# Binding a helix-loop-helix surface of ImmR with an antibody Fv

This site on ImmR, an HTH-type transcriptional regulator from Pseudomonadota, mixes acidic, basic and hydrophobic side chains around a short loop between helices. A binder must cover the nonpolar surface while finding partners for the polar groups it takes away from water.

Target sequence: MHSSSVEDQDRLRLAERLRDAREYVGLSQDEVAHALGVSRPAVTNIESGNRKVEATELSKLAKLYRKSMEYLMTGRDPAPSGPTQLAFLARAVNGLSQQDIDEVARFAEFLKHKGQ

Starting Fv: VH: EVQLLESGGGLVQPGGSLRLSCAASGFTFSTYAMSWVRQAPGKGLEWVSSINGSGSTTYYADSVKGRFTISRDNSKNTLYLQMNSLRAEDTAVYYCARFGGPGGDSYLNLSVWGQGTTVTVSS VL: QAVLTQPASLSASPGASASLTCTLRSGFDVDGFFIYWYQQKPGSPPQYLLRYLYEFFKQQGSGVPSRFSGSKDASANAGILLISGLQSEDEADYYCMIARYLIGVFGGGTKLTVL

Modelled complex:
């Protein structure tokens, strides 16, 4: 019996963070499947919350995506939060670590001025 | 065979408008993100705008934000770029490009390119 | 300052190798980005060549000869396109690109001349 809506939400949030991390790097599901030694549908099922992630798989994914295990499991970045003006961006860019938020801010600032 | 075919380019005065179209064939259009990339005469490539497969999320370069609108009609397999308030610096060849891989297998490479359509903004 | 810097031109002899660099500005770590490479011949649209994150994650474009390869020089914060066994048809403009989500940023391009 699938007994807890809290456990379901935690699994879905892990799945969402894993998908977001893969897309941010630009890896395909097929590439991740190859690295894990699983089928591509297995990666799809992990990212939809329809398949549990094994501890060894999560460790590999954390390294592949350059994310901490703590961030992937909880959504909390172990590094200190950035300056106050970036804190509101962190809430707006759900599923990103602080390092990624800082990179996105620099990338977006570049795009803001490109072609000026 | 996968093909992208742009149309709608031409000569327009500053402040004018044009709508570019890109007809897609040979793949399931609705599952692929798409992009417009431009190249001014004798210059390099400049990303202009992107849209996801469903059309729900769009991105724009700062140089065109507020003036250009990317859209798609998945029932017609067609990508659009509505260009308003055109300026001389918008003069370029405009390419329609497809990102690699559908859905959850999308790469961020621009794997397929059309031939381009020329936009000239001149008095 | 540009995010991606490429030399404007490069010349090399037929049969030799050319190494095209794409340097990321300080504040961007090349190790965290796929570097995408495109070839453009005069009068033609660009053509996707390959992408490189590191050796395990690399991808060759459809029909692109294996003499085109990607790598990185982390100490220079640069992506590298290596073209070995240069042929006259390799004379073209070469663009690098990085991307986050559906947003791409191109380098200025390198004109490769095969003499």
């Amino acid at each position: 019996m699938h007994s807890s809506s809290v456990e379901d939400q935690d699994r879905l949030r892990l799945a969402e963070r894993l998908r977001d991390a893969r897309e941010y790097v630009g890896l395909s599901q097929d590439e991740v499947a190859h690295a894990l030694g699983v089928s591509r549908p297995a990666v799809t099922n992990i990212e939809s919350g329809n398949r549990k992630v094994e501890a060894t798989e999560l460790s590999k994914l954390a390294k592949l995506y350059r994310k901490s295990m703590e961030y992937l499991m909880t959504g909390r970045d172990p590094a200190p939060s950035g300056p106050t003006q970036l804190a509101f961006l962190a809430r707006a860019v759900n599923g990103l670590s602080q390092q990624d938020i800082d990179e996105v801010a620099r990338f977006a600032e570049f795009l803001k001025h490109k072609g000026q | 065979e996968v093909q992208l075919l742009e149309s709608g380019g031409g000569l327009v005065q500053p402040g004018g408008s044009l709508r570019l179209s890109c007809a897609a064939s040979g793949f399931t259009f609705s599952t692929y993100a798409m992009s417009w990339v431009r190249q001014a005469p004798g210059k390099g490539l400049e990303w202009v705008s992107s849209i996801n497969g469903s059309g729900s999320t769009t991105y724009y370069a700062d140089s065109v934000k507020g003036r250009f609108t990317i859209s798609r009609d998945n029932s017609k397999n067609t990508l659009y770029l509505q260009m308003n308030s055109l300026r001389a610096e918008d003069t370029a060849v405009y390419y329609c490009a497809r990102f690699g891989g559908p859905g959850g297998d999308s790469y961020l490479n621009l794997s397929v390119w059309g031939q381009g359509t020329t936009v000239t903004v001149s008095s | 300052q540009a995010v991606l810097t490429q030399p404007a031109s490069l010349s090399a002899s037929p049969g030799a190798s050319a190494s095209l660099t794409c340097t990321l500005r300080s504040g961007f770590d090349v190790d965290g980005f796929f570097i995408y490479w495109y070839q453009q011949k005069p009068g033609s649209p660009p053509q996707y060549l390959l992408r490189y994150l590191y050796e395990f994650f690399k991808q060759q474009g459809s029909g692109v000869p294996s003499r085109f390869s990607g790598s990185k020089d982390a100490s220079a914060n640069a992506g590298i396109l290596l073209i070995s066994g240069l042929q006259s048809e390799d004379e073209a403009d070469y663009y690098c690109m990085i991307a986050r989500y559906l947003i791409g940023v191109f380098g200025g391009g390198t004109k490769l001349t095969v003499l």

Every structure and effect on binding described here comes from computation, not experiment. Numbering runs sequentially along each chain. Binder residues are labelled heavy or light, and all others belong to the target. Each design makes one replacement in the incumbent, the best design so far.

At the start, heavy CDR3 reaches the target's Gly26–Ser28 loop and the helical residues Arg22, Gln29 and Arg40. The light chain meets the same loop, along with Tyr24, Glu31, His34, Ala35, Leu64 and Arg66.

## Around the target loop and Tyr24

Heavy Asp105→Asn leaves the design about as likely to bind, by the model, so the incumbent stays. The aspartate, in CDR3, forms a salt bridge with target Arg40 and a hydrogen bond to the Gln29 backbone. Neutral asparagine only grazes Glu23 and Gly26 in a shifted pose, while heavy Tyr107 gains a hydrogen bond to target Ser28 that may offset the loss.

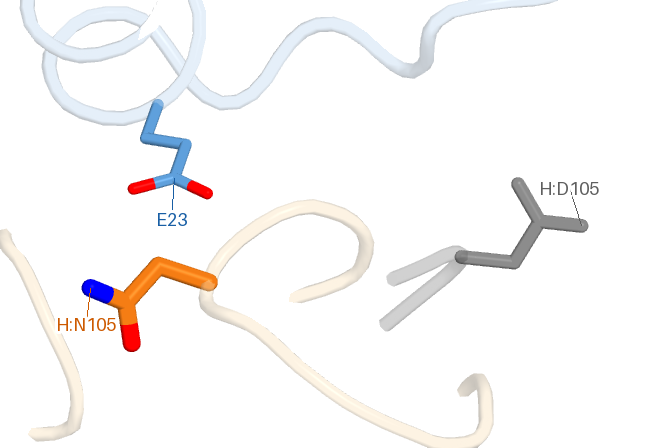
Heavy Asp105→Asn near target Glu23, with the old binder laid onto the new pose, the old side chain gray, the new one orange and target residues blue. Only one of the repeated predictions is pictured each time, with dashes for its possible hydrogen bonds; the text follows the consensus of the predictions, so the two can differ.

Light Phe33→Arg makes binding far less likely, by the model. This CDR1 phenylalanine has no steady contact with the target, and the variant cannot be placed reliably, so contacts do not explain the drop. The ring may support its own loop in a way that a flexible cation cannot.

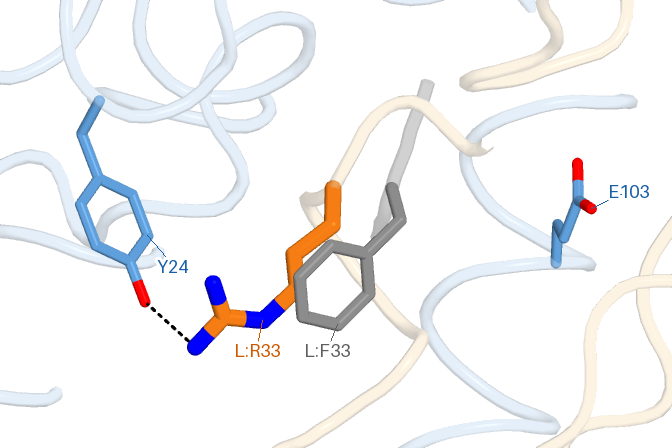
Light Phe33→Arg, with target Tyr24 and Glu103.

With light Arg51→His, the model finds the design far less likely to bind. This framework arginine does two jobs, donating a hydrogen bond to the target's Gly26 backbone and pairing with Glu31. The variant has no dependable pose, but histidine, shorter and mostly uncharged, probably cannot serve both partners.

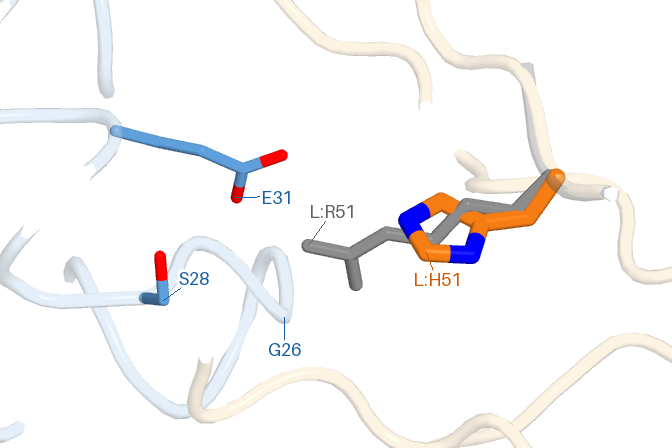
Light Arg51→His laid onto the earlier pose, beside target Gly26, Ser28 and Glu31.

Light Arg100→Trp gives a design much less likely to bind, by the model. The CDR3 arginine lies against target Tyr24 and hydrogen-bonds to both its side chain and its backbone. With tryptophan, the complex becomes uncertain. An indole offers packing surface, but presumably lacks the flexibility and multiple donors that suit this spot.

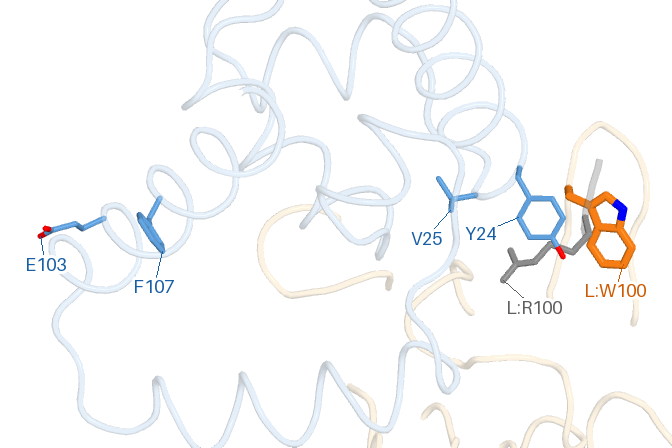
Light Arg100→Trp, with target Tyr24, Val25, Glu103 and Phe107.

For light Arg51→Phe, the modelled likelihood of binding falls steeply. No trustworthy pose emerges, and a phenyl ring can supply neither the hydrogen bond to target Gly26 nor the charge for Glu31. Taken with histidine, this suggests that a flat side chain alone cannot stand in for arginine.

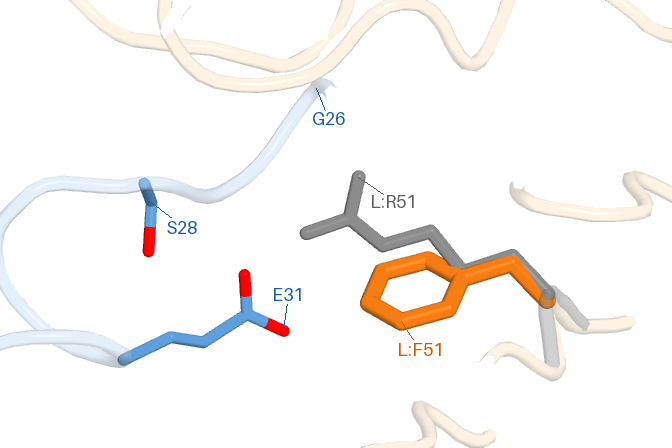
Light Arg51→Phe laid onto the earlier pose, beside target Gly26, Ser28 and Glu31.

Light Ala99→Trp is also far less likely to bind, by the model. The CDR3 alanine makes no lasting target contact, and the variant's placement is unresolved. One possible cause is crowding, since a large ring here could displace the adjacent light Arg100 from target Tyr24.

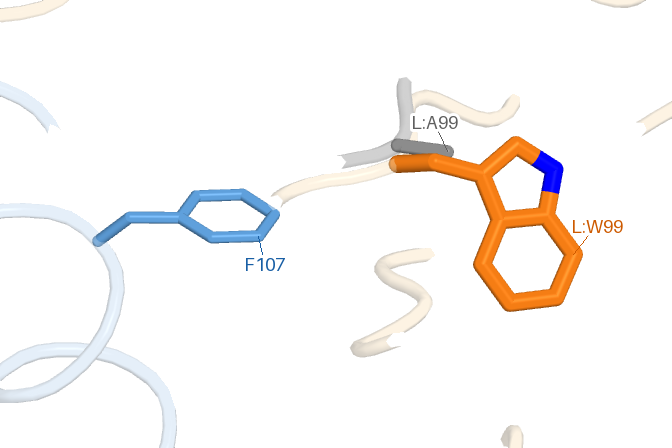
Light Ala99→Trp laid onto the earlier pose, with target Phe107.

## The binder's aromatic contacts

Light Tyr101→Phe leaves the modelled chance of binding essentially unchanged. Although the pose moves, either ring at this CDR3 position rests against target Tyr24. The hydroxyl therefore seems dispensable in this background.

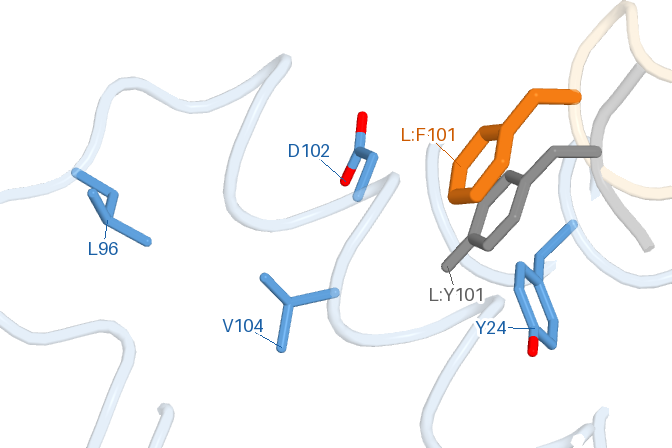
Light Tyr101→Phe, with target Tyr24, Leu96, Asp102 and Val104.

After heavy Tyr107→Asn, binding is about as likely as before, by the model. The tyrosine packs against target Ser28, whereas the smaller asparagine just brushes Gly26. The binder shifts, and heavy Asp105 loses its salt bridge to Arg40. Neither that bridge nor the ring appears essential, perhaps because their contacts only just repay the cost of displacing water.

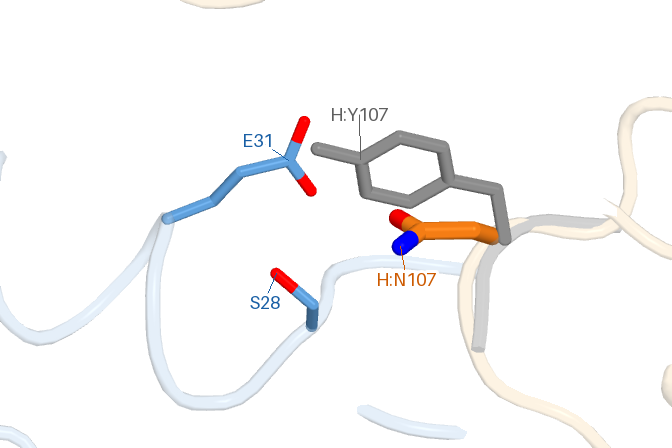
Heavy Tyr107→Asn with target Ser28 and Glu31, the old binder laid onto the new pose.

Light Phe57→Val makes little difference to the predicted likelihood of binding, and the starting design remains the incumbent. The CDR2 phenylalanine covers target Leu27, Glu31, Ala35 and Leu64, a patch that valine scarcely reaches. In the altered pose, light Phe56 also leaves His34 and Ala35. However, light Tyr54 settles on Leu64 and heavy Tyr107 hydrogen-bonds to Ser28, so rearrangement may compensate for the missing ring.

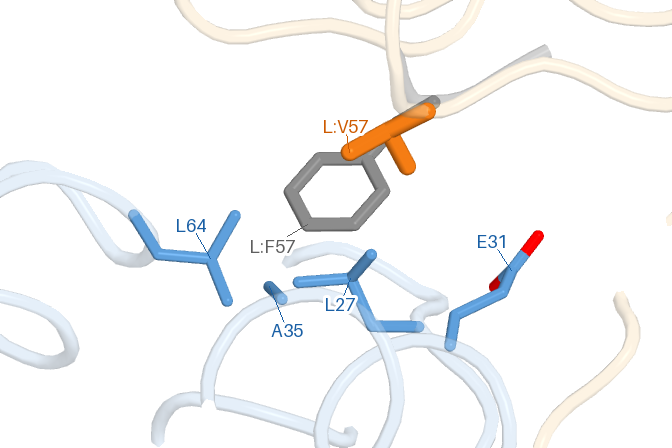
Light Phe57→Val, with target Leu27, Glu31, Ala35 and Leu64.

## CDR positions outside the contact surface

Light Ile103→Ser is more likely to bind, by the model, and becomes the incumbent. Neither residue at this CDR3 position touches the target consistently, so direct contacts do not account for the gain. The pose does change, and a small polar side chain may let the loop sit more comfortably.

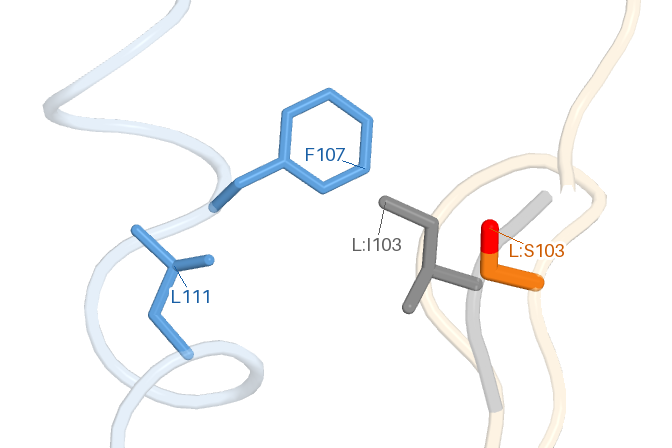
Light Ile103→Ser, with target Phe107 and Leu111.

Adding heavy Phe99→Tyr makes binding more likely again, by the model, and both replacements are carried forward. Neither ring, at the base of CDR3, holds a steady target contact. Elsewhere, heavy Asp105 stops packing against target Ser28, and light Arg100 loses its hydrogen bond to the Tyr24 backbone. These losses do not explain the improvement, which may arise from the new hydroxyl acting within the Fv.

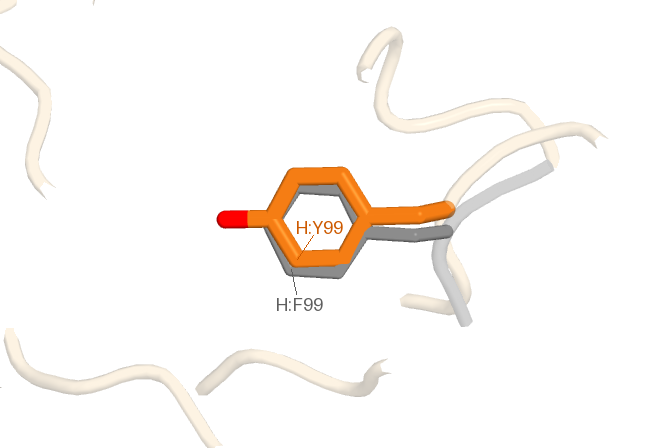
Heavy Phe99→Tyr, with no target residue close enough to be drawn.

The model rates light Phe28→Tyr about as likely to bind as the incumbent, and it is not kept. Neither ring at this CDR1 position engages the target steadily. The same added hydroxyl thus has different predicted effects at different places in the binder.

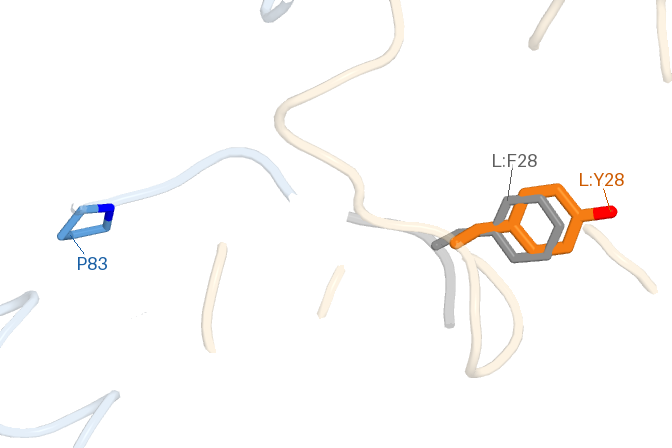
Light Phe28→Tyr, with target Pro83.

## The target loop and its flanking helices

Light Arg51→Lys makes the design less likely to bind, by the model. Lysine preserves the salt bridge to target Glu31 but loses the hydrogen bond to the Gly26 backbone. New packing by heavy Asp105 against Ser28 and Gln29 does not make up the difference. All three replacements at this position fit the inference that positive charge does part of the work, while arginine's branched guanidinium group reaches both partners at once.

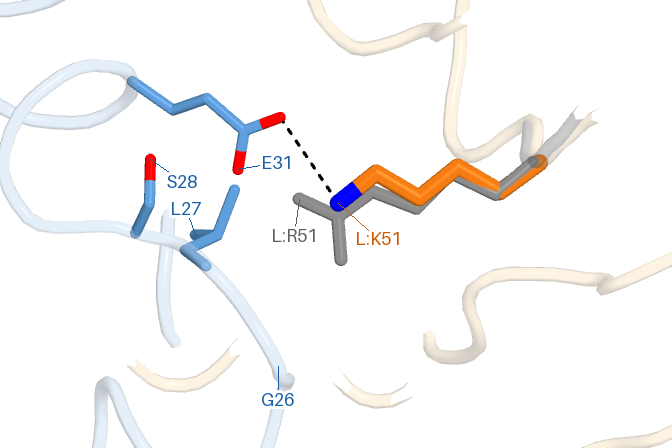
Light Arg51→Lys, with target Gly26, Leu27, Ser28 and Glu31.

With light Tyr101→His, binding becomes far less likely, by the model. In the incumbent, this tyrosine hydrogen-bonds to target Asp20 and lies across Asp20, Glu23 and Tyr24. The histidine variant yields no reliable complex. Because phenylalanine is tolerated, albeit in an earlier background, the smaller and more polar ring is a likelier cause than the missing hydroxyl.

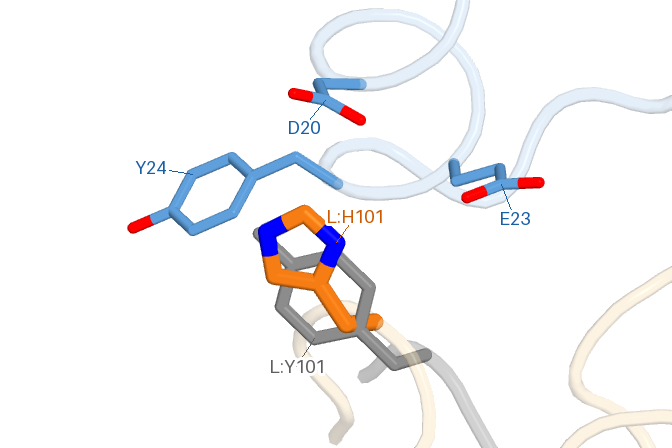
Light Tyr101→His, with target Asp20, Glu23 and Tyr24.

Light Leu53→Tyr lowers the modelled likelihood of binding. The CDR2 leucine only skims target Val25 and Leu27, while tyrosine packs against both and hydrogen-bonds to the Leu64 backbone. These added contacts leave the decline unexplained, though fitting a larger, partly polar group may carry a cost in strain or desolvation.

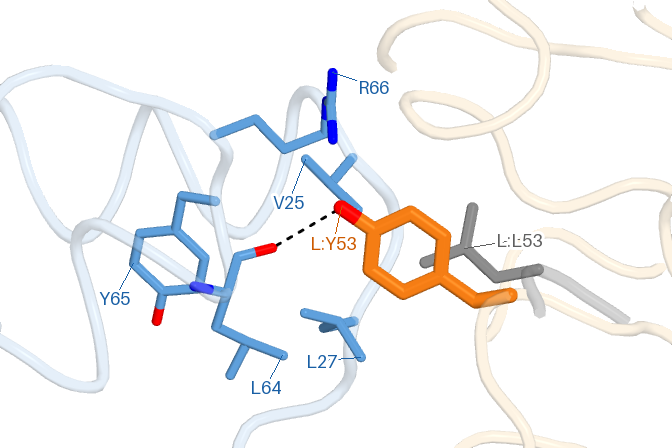
Light Leu53→Tyr, with target Val25, Leu27, Leu64, Tyr65 and Arg66.

Heavy Asp105→Glu leaves the design much less likely to bind, by the model. Aspartate packs and pairs with target Arg40, but glutamate keeps no stable target contact despite its identical charge. Light Arg100 regains its bond to the Tyr24 backbone without rescuing the design. Since earlier designs tolerate losing the salt bridge, the extra methylene probably fits this loop poorly.

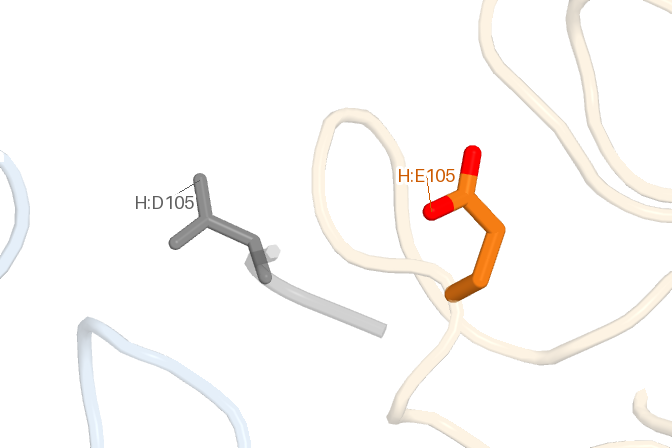
Heavy Asp105→Glu, the old binder laid onto the new pose, with no target residue close enough to be drawn.

Heavy Asp105→Asn, now made alongside light Ser103 and heavy Tyr99, is more likely to bind, by the model, and becomes the incumbent. Asparagine gives up the salt bridge but still rests against target Arg40. It also packs against Asp30 and hydrogen-bonds to that side chain and to the backbones of Gln29 and Asp30. An amide keeps aspartate's length while adding a donor, which plausibly suits a spot beside a target carboxylate.

The same replacement is neutral in the starting design. Its benefit evidently depends on one or both of the retained replacements, perhaps through how they position heavy CDR3.

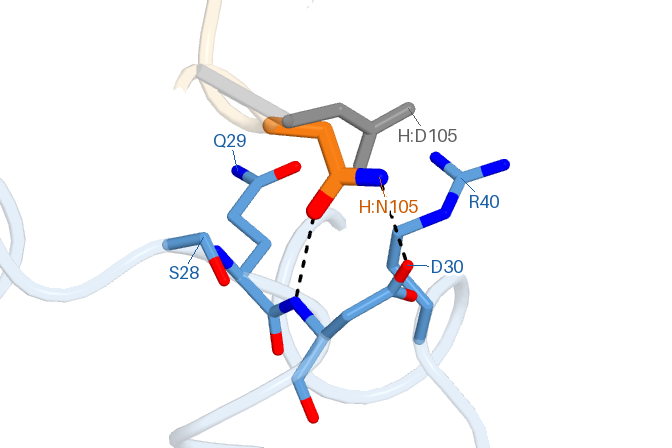
Heavy Asp105→Asn, with target Ser28, Gln29, Asp30 and Arg40.

## The whole interface

The best design overall combines light Ile103→Ser, heavy Phe99→Tyr and heavy Asp105→Asn. By the model, it is far more likely to bind than the start, and its interface is predicted with confidence.

Final Fv: VH: EVQLLESGGGLVQPGGSLRLSCAASGFTFSTYAMSWVRQAPGKGLEWVSSINGSGSTTYYADSVKGRFTISRDNSKNTLYLQMNSLRAEDTAVYYCARYGGPGGNSYLNLSVWGQGTTVTVSS VL: QAVLTQPASLSASPGASASLTCTLRSGFDVDGFFIYWYQQKPGSPPQYLLRYLYEFFKQQGSGVPSRFSGSKDASANAGILLISGLQSEDEADYYCMIARYLSGVFGGGTKLTVL

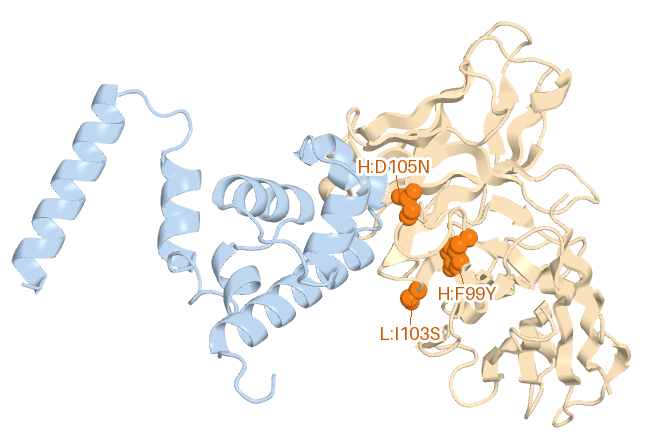
The final complex, with the target pale blue, the binder pale orange and the side chains that differ from the start as orange spheres.

The predictions favor a binder that supplies hydrogen bonds to the target's backbone and neighbouring side chains together. Light position 51 calls for arginine, linking Gly26 and Glu31. Heavy position 105 does best with a short amide facing Gln29 and Asp30, when accompanied by light Ser103 and heavy Tyr99. Target Tyr24 is best served by light Arg100 and a six-membered aromatic ring at light 101.

Around these positions, heavy Gly104 hydrogen-bonds through its backbone to target Arg22 and Gln29, light Phe34 and heavy Leu108 cover the target loop, and light Asp29 and light Asp31 engage Arg66. None of these is tested by replacement. The rings at light 57 and heavy 107 add packing, but each can shrink in the starting design at little predicted cost.

The predictions disfavor rings in place of either light-chain arginine, lysine at light 51, histidine at light 101 and glutamate at heavy 105. They also warn against large rings at light 53 or light 99 and arginine at light 33, where scant contact with the target does not mean freedom to change.